User: The target is an AB hydrolase-1 domain-containing protein from an unclassified Nostoc.

Target sequence: MQRKTFKTSDGAQLSYISAGRGKPIVLLHGWSQSAEQFKYQIPVFAEHYHAIAIDLRGHGESEKVSFGYRISRLSKDIQELIGALQLEKPHLLGHSMGCAIIWSYLDLFGLDEIDRLVLVDHPSGQPENGMQIALIH

Starting nanobody: EVQLVESGGGLVQAGGSLRLFCAASGFTVSDNVMAWLRQAPGKRREWVALILMSGRTFYADSVKDRFTISRDNAKNTVSLQMNSLKPEDTAIYFCARFSSEYSPLWGQGTQVTVSS

This is the structural model for those sequences.
Amino acid sequence: MQRKTFKTSDGAQLSYISAGRGKPIVLLHGWSQSAEQFKYQIPVFAEHYHAIAIDLRGHGESEKVSFGYRISRLSKDIQELIGALQLEKPHLLGHSMGCAIIWSYLDLFGLDEIDRLVLVDHPSGQPENGMQIALIH
Amino acid sequence: EVQLVESGGGLVQAGGSLRLFCAASGFTVSDNVMAWLRQAPGKRREWVALILMSGRTFYADSVKDRFTISRDNAKNTVSLQMNSLKPEDTAIYFCARFSSEYSPLWGQGTQVTVSS
Repeated sequence: MQRKTFKTSDGAQLSYISAGRGKPIVLLHGWSQSAEQFKYQIPVFAEHYHAIAIDLRGHGESEKVSFGYRISRLSKDIQELIGALQLEKPHLLGHSMGCAIIWSYLDLFGLDEIDRLVLVDHPSGQPENGMQIALIH
Repeated sequence: EVQLVESGGGLVQAGGSLRLFCAASGFTVSDNVMAWLRQAPGKRREWVALILMSGRTFYADSVKDRFTISRDNAKNTVSLQMNSLKPEDTAIYFCARFSSEYSPLWGQGTQVTVSS
């Protein structure tokens, strides 16, 4: 696992965890959480994917900026992460507010640059009952 | 108390049309992301259509231009109009609610069978 950073277009320095190779999957944590929410899932995903777990602005190791906490900006941060890392057709996985960010992303930017969506209720070890994978494209 | 109930499935000839309905109780459909998914025998459940809270819609490539998702806020229902049906559209169709605040909610499904 490696921790890296990138800078957003509005000047925030954001941190993320990167592990594995192959098809990228971006992991979006819930409010008041961080990329560490996925610490048990990241090694499992990294066996077959390039797993990328972002610390959303104001969370974890990302800069604690005083601005940009609208869902639309958080969705833009995800688009900018995808661009900065040159990810091709990543999957998106979201938990709780991470799902809200995904829905906002779709509303703003559409689906053309995203492969599949994984929507998770419980970030422990494995997806729980009640979670469904929406396979797009 | 929260439920989704699908209806409108059945047997239809290839090239025909069918309209599925999803009745929601215990919540307001327009306050949620609503979806149709389907599962054919021996296959994984796949998404078919989404409608966002904004009303923006998305479709799987396999059904694009043939299927239309819509909602009726007065009746608190979501529907799926299916035109130009093909045998590969044969599946159990599920209505779903997705929300960041609640567990995903599923109906029991309705069978659609398209005969050649």

All structures and binding changes here are computed predictions, and none is confirmed by measurement.

V33A in the binder: good idea or bad idea for binding?

Reply: Bad idea; predicted binding drops sharply. V33, numbered sequentially along the chain, sits in CDR1 and rests against W103 on a target helix. Alanine removes both methyl branches, and the mutant has no reliable placement on the target, so its new contacts are unknown. Alanine may simply be too short to reach the tryptophan ring. The starting design remains the template.

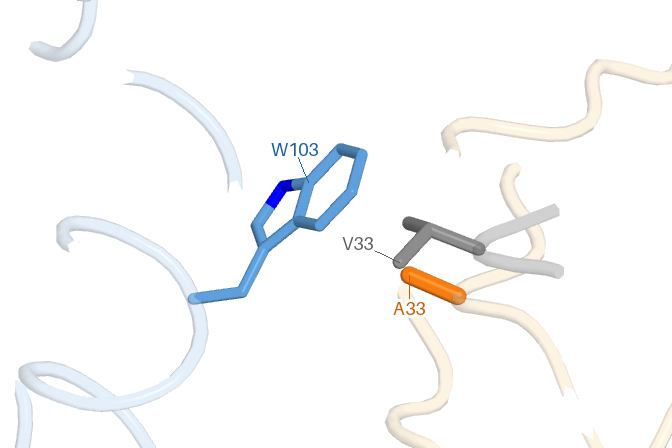
V33A beside target W103, with the old side chain in gray, the new one in orange and the target in blue. The close-ups each come from a single predicted structure, whose polar contacts are dashed; some don't hold up in repeat predictions, and the text doesn't count them.

User: Would you expect R56M with F98M to destabilise the complex?

Reply: Yes, the complex is predicted to be strongly destabilised. In the template, R56 in CDR2 hydrogen-bonds to the backbone of target D107, while F98 in CDR3 lies against target W103 and L119. The mutant's binding geometry is uncertain. Methionine offers neither arginine's hydrogen-bond donors nor phenylalanine's flat ring, so either loss could be responsible. Neither edit is kept.

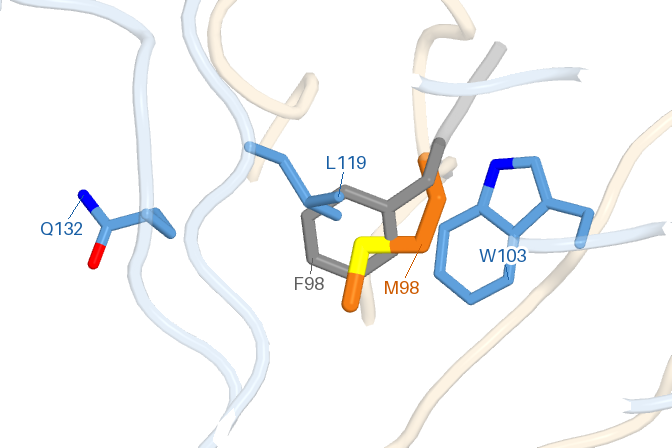
F98M with target W103, L119 and Q132, the mutant laid onto the template's pose.

User: Does F58W make this binder stickier to the target?

Reply: No, it is predicted to be far less sticky. F58 in CDR2 nestles against target L106, G110 and L111, where a helix gives way to a loop. Tryptophan is also aromatic, yet no convincing bound arrangement emerges with it. Its larger double ring may not fit this patch. The template keeps F58.

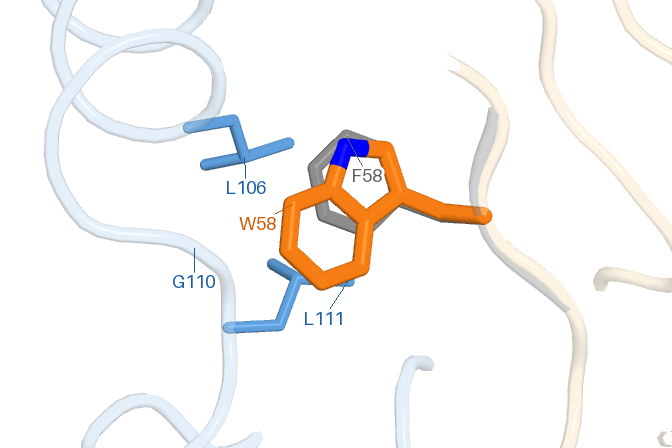
F58W with target L106, G110 and L111, the mutant overlaid on the template's pose.

User: Is V33Y a good idea or a bad one?

Reply: A bad one; computed binding falls steeply. The binder's V33 touches target W103, whereas the tyrosine mutant cannot be placed with any certainty. Since both a smaller and a much larger side chain fare badly, this CDR1 position probably needs something close to valine's size and shape. V33 stays.

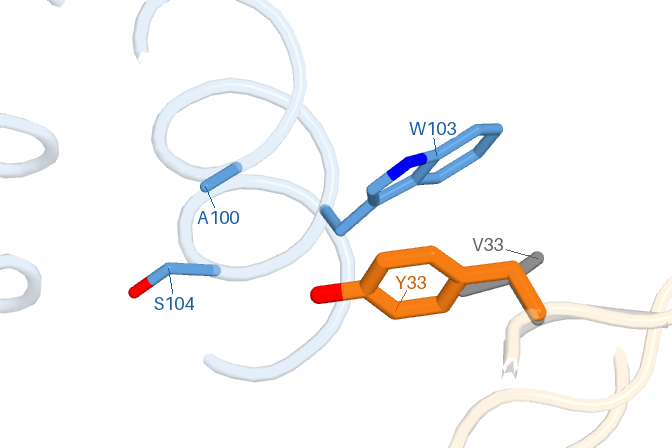
V33Y near target A100, W103 and S104, the mutant laid onto the template's pose.

User: Would R56G destabilise the complex?

Reply: Yes, a large loss of stability is predicted. Glycine removes the whole side chain of the CDR2 residue that hydrogen-bonds to the target's D107 backbone, and the mutant finds no dependable binding position. Losing that bond is a plausible cause, and would also fit the mutant containing R56M, though glycine may loosen the loop as well. The template is unchanged.

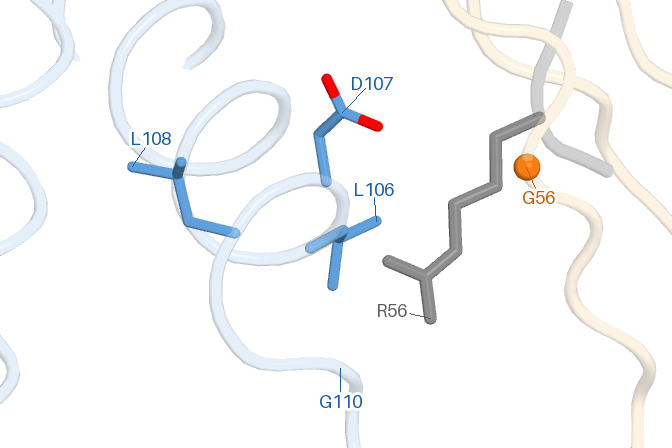
R56G with target L106, D107, L108 and G110.

User: Do F98A and S103E together make the binder stickier?

Reply: No, much less sticky in the prediction. In the template's CDR3, F98 meets target W103 and L119, and S103 hydrogen-bonds to target D121. The mutant's contacts are too uncertain to describe. Alanine could leave a hydrophobic gap, and glutamate could repel the target's aspartate. Both mutants that replace F98 fare badly, but neither changes it alone. These edits are dropped.

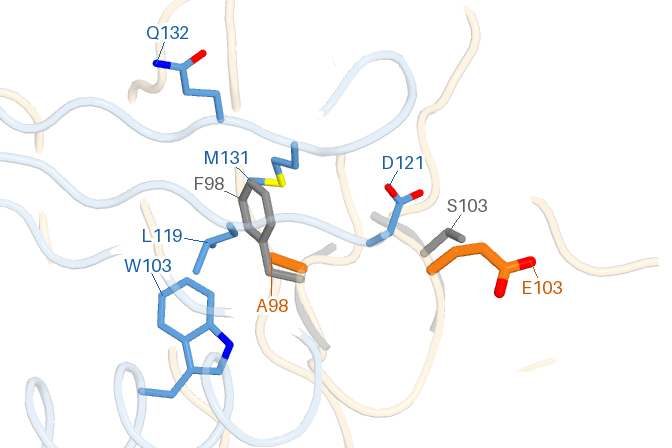
F98A and S103E with target W103, L119, D121, M131 and Q132.

User: How about L50K: good or bad for binding?

Reply: Bad; binding is expected to weaken greatly. L50 in CDR2 is another nonpolar partner of target W103, and with lysine there the complex has no well-defined arrangement. Lysine can interact favorably with aromatic rings, but here the cost of burying its charge probably outweighs any such gain. The template retains L50.

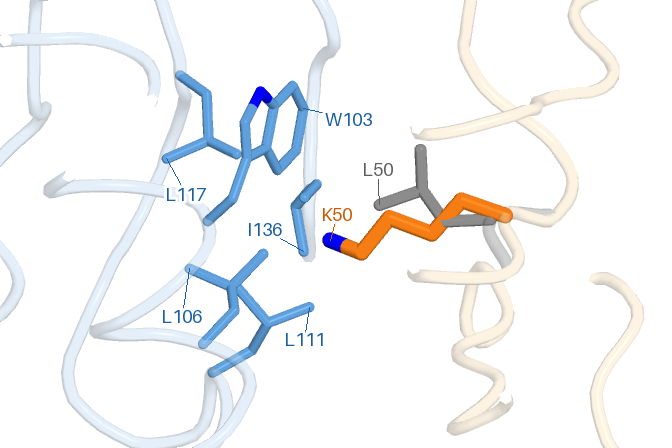
L50K with target W103, L106, L111, L117 and I136, the mutant superimposed on the template's pose.

User: Would you expect P104L to destabilise the complex?

Reply: No, the complex is predicted to be stabilised. P104 in CDR3 leans on target D121. With leucine, that contact becomes a backbone hydrogen bond, while the neighbouring binder residue S103 loses its own bond to D121. Proline lacks a backbone NH and restricts the chain, so the gain may come more from freeing the backbone than from leucine's side chain. This mutant becomes the template.

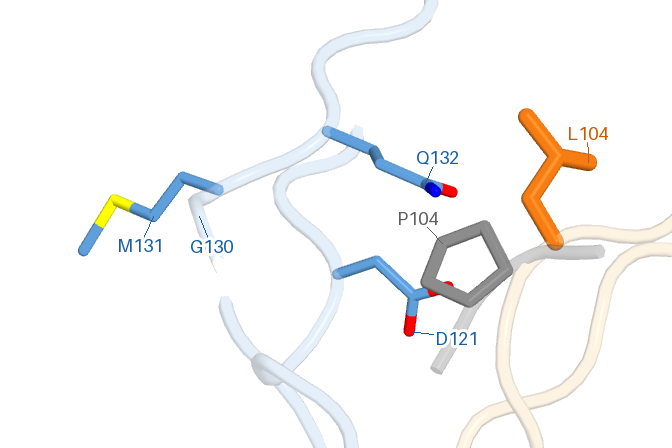
P104L with target D121, G130, M131 and Q132.

User: Does adding M34F and L104M make it stickier?

Reply: Yes, it is predicted to be stickier. Where the binder's L104 has a backbone hydrogen bond to target D121, M104 has one to target Q132 and lies along target L119, V120, D121, Q132 and A134. Its flexible, unbranched side chain may follow this surface more closely than leucine can. Binder position 34, in CDR1, makes no consistent target contact as either residue. The contacts point toward L104M, but M34F could help by altering the nanobody's internal packing, so the credit cannot be assigned. Both edits enter the template.

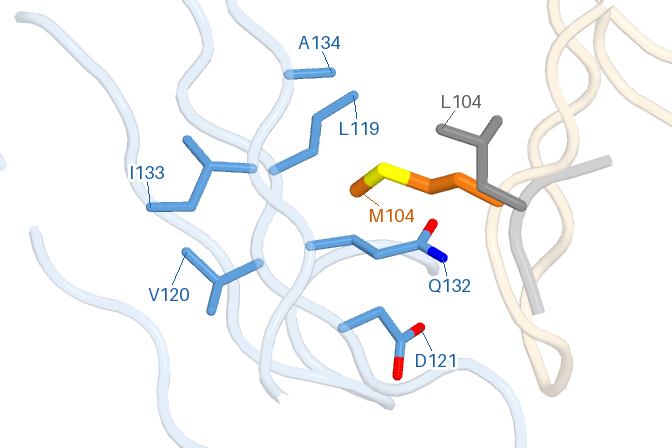
L104M with target L119, V120, D121, Q132, I133 and A134.

User: F58K: good idea or bad idea?

Reply: Bad idea; modelled binding drops a long way. The edit takes away the CDR2 ring that covers target L106, G110 and L111, and no trustworthy bound structure results. A charged side chain is presumably a poor match for this nonpolar patch. Taken with F58W, this suggests that both hydrophobicity and size matter here. F58 stays.

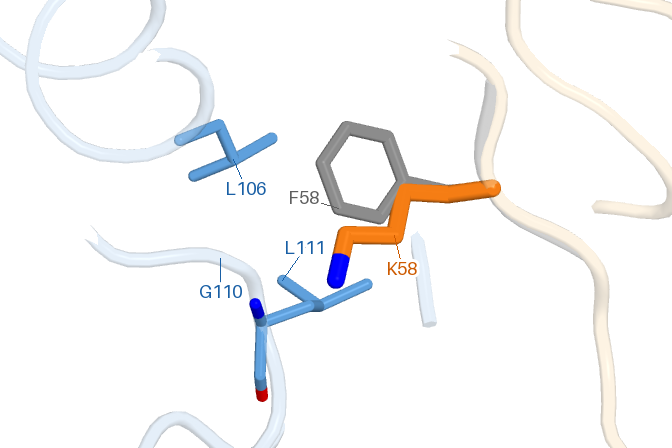
F58K with target L106, G110 and L111, the mutant laid onto the template's pose.

User: Is S99P likely to destabilise the complex?

Reply: No, the prediction is a more stable complex. S99 in CDR3 only grazes target W103. Proline settles against target C99 and L119 and forms a backbone hydrogen bond to W103, although the binder's M104 loses touch with target V120. Having no NH, proline must accept that bond through its carbonyl. Its ring adds nonpolar surface and may hold the loop in a suitable shape. Removing a proline is favored at binder position 104 and adding one is favored at 99, so its value depends on the local setting. S99P joins the template.

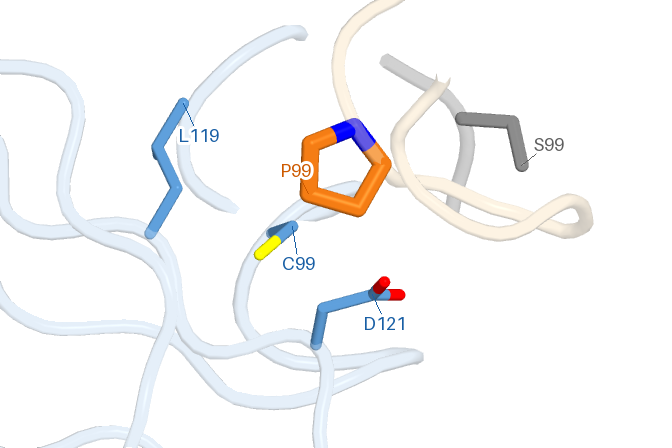
S99P with target C99, L119 and D121, the old binder laid onto the new pose.

User: Does S54L make the binder stickier?

Reply: No, it is computed to be less sticky. S54 in CDR2 hydrogen-bonds to target D107. Leucine still touches that aspartate, but the bond is gone. A nonpolar side chain beside a carboxylate is probably a poor substitute for a hydroxyl. The template keeps S54.

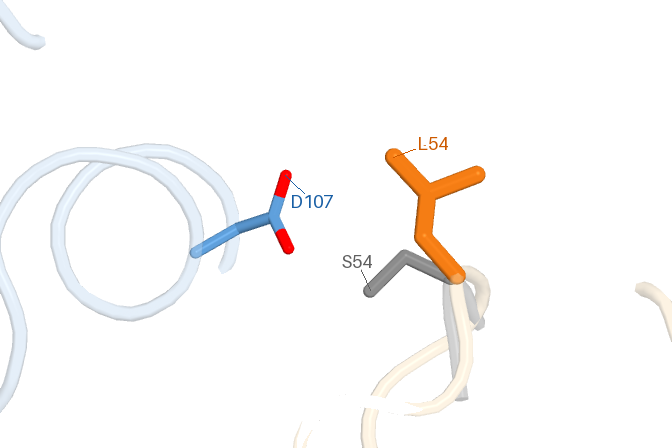
S54L beside target D107.

User: L52F with S100R: good or bad for binding?

Reply: Bad; predicted affinity falls sharply. In the template, L52 in CDR2 fits against target W103, L106 and D107, while S100 in CDR3 just brushes target S96, A100 and W103. How the mutant would sit on the target is unclear. Both edits add bulk, and arginine adds charge, so either might disturb the fit against the helix. Their effects cannot be separated, and neither is carried forward.

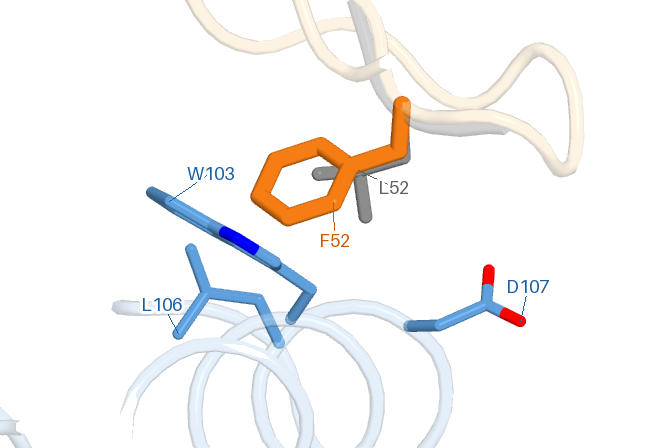
L52F with target W103, L106 and D107, the mutant overlaid on the template's pose.

User: Would you expect L52P to destabilise the complex?

Reply: Yes, severely, according to the prediction. The binder's L52 reaches target W103, L106 and D107, but proline keeps only a glancing contact with D107. Lost hydrophobic packing is a likely cause, and proline may also distort CDR2. L52 stays in the template.

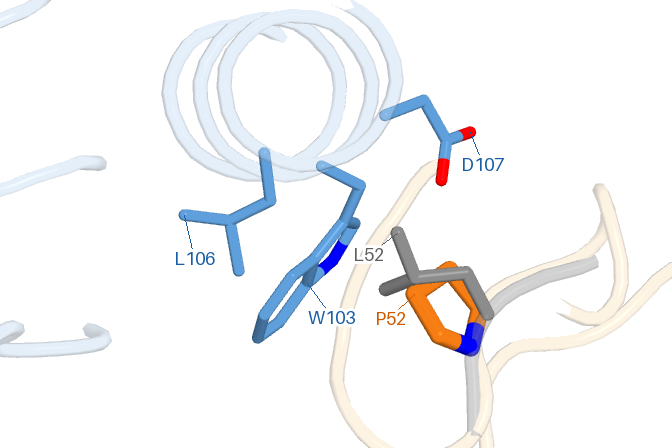
L52P with target W103, L106 and D107.

User: Does S54T make this binder stickier?

Reply: No, it is predicted to be about equally sticky. Threonine preserves the hydrogen bond from CDR2 to target D107 and adds some packing against that residue, with no clear benefit. Set beside S54L, this suggests that the hydroxyl matters more than extra bulk. The template is unchanged.

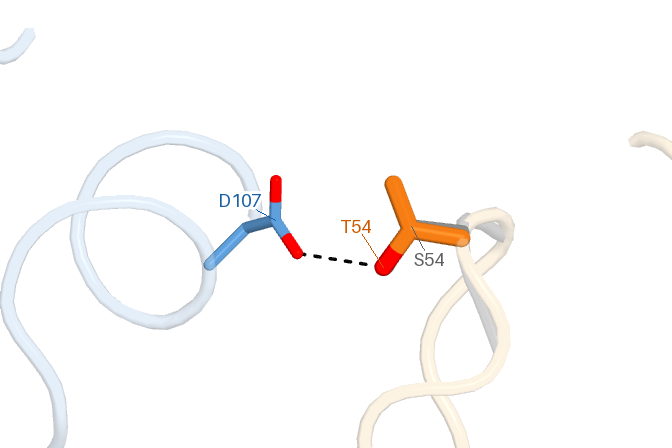
S54T beside target D107.

User: Which design comes out best overall?

Reply: The template carrying M34F, S99P and P104M relative to the start. It is predicted to bind far better than the starting nanobody, and its interface is modelled with confidence.

Final sequence: EVQLVESGGGLVQAGGSLRLFCAASGFTVSDNVFAWLRQAPGKRREWVALILMSGRTFYADSVKDRFTISRDNAKNTVSLQMNSLKPEDTAIYFCARFPSEYSMLWGQGTQVTVSS

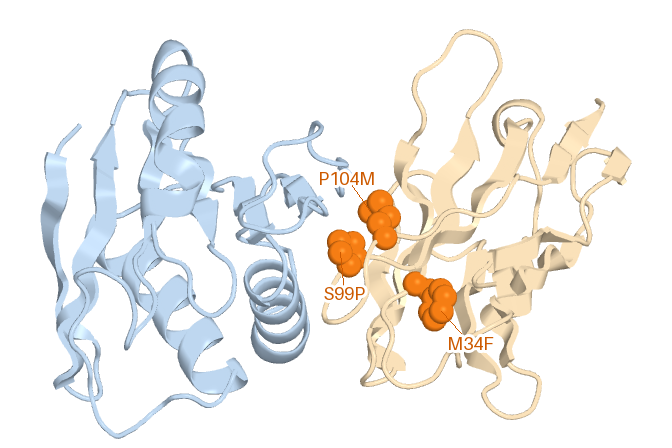
The whole final complex, with the target in pale blue, the binder in pale orange and the side chains that differ from the start as orange spheres.

User: What does this target want from a binder?

Reply: The predictions favor a closely fitted nonpolar surface around target W103, supplied by the binder's V33, L50, L52 and F98. On one side, binder F58 covers target L106, G110 and L111, where phenylalanine is preferred to tryptophan or lysine. Framework residue W47 of the binder meets target I136 and H137, though no mutant tests it.

Around target D107, they favor hydrogen-bond donors: a small hydroxyl side chain, serine or threonine, at binder position 54, and arginine at 56 to reach the backbone of target L106 and D107.

Every predicted gain involves CDR3. The favored binder has proline at 99, against target C99 and L119, and methionine at 104, against target L119, D121 and Q132, with its backbone hydrogen bond going to D121 in the final model. Binder F34 accompanies them, but its own contribution is unknown.

The predictions argue against shrinking or greatly enlarging the binder's V33, putting lysine at 50 or 58, enlarging the ring at 58, removing the donors at 54 or 56, and having proline at 52 or 104.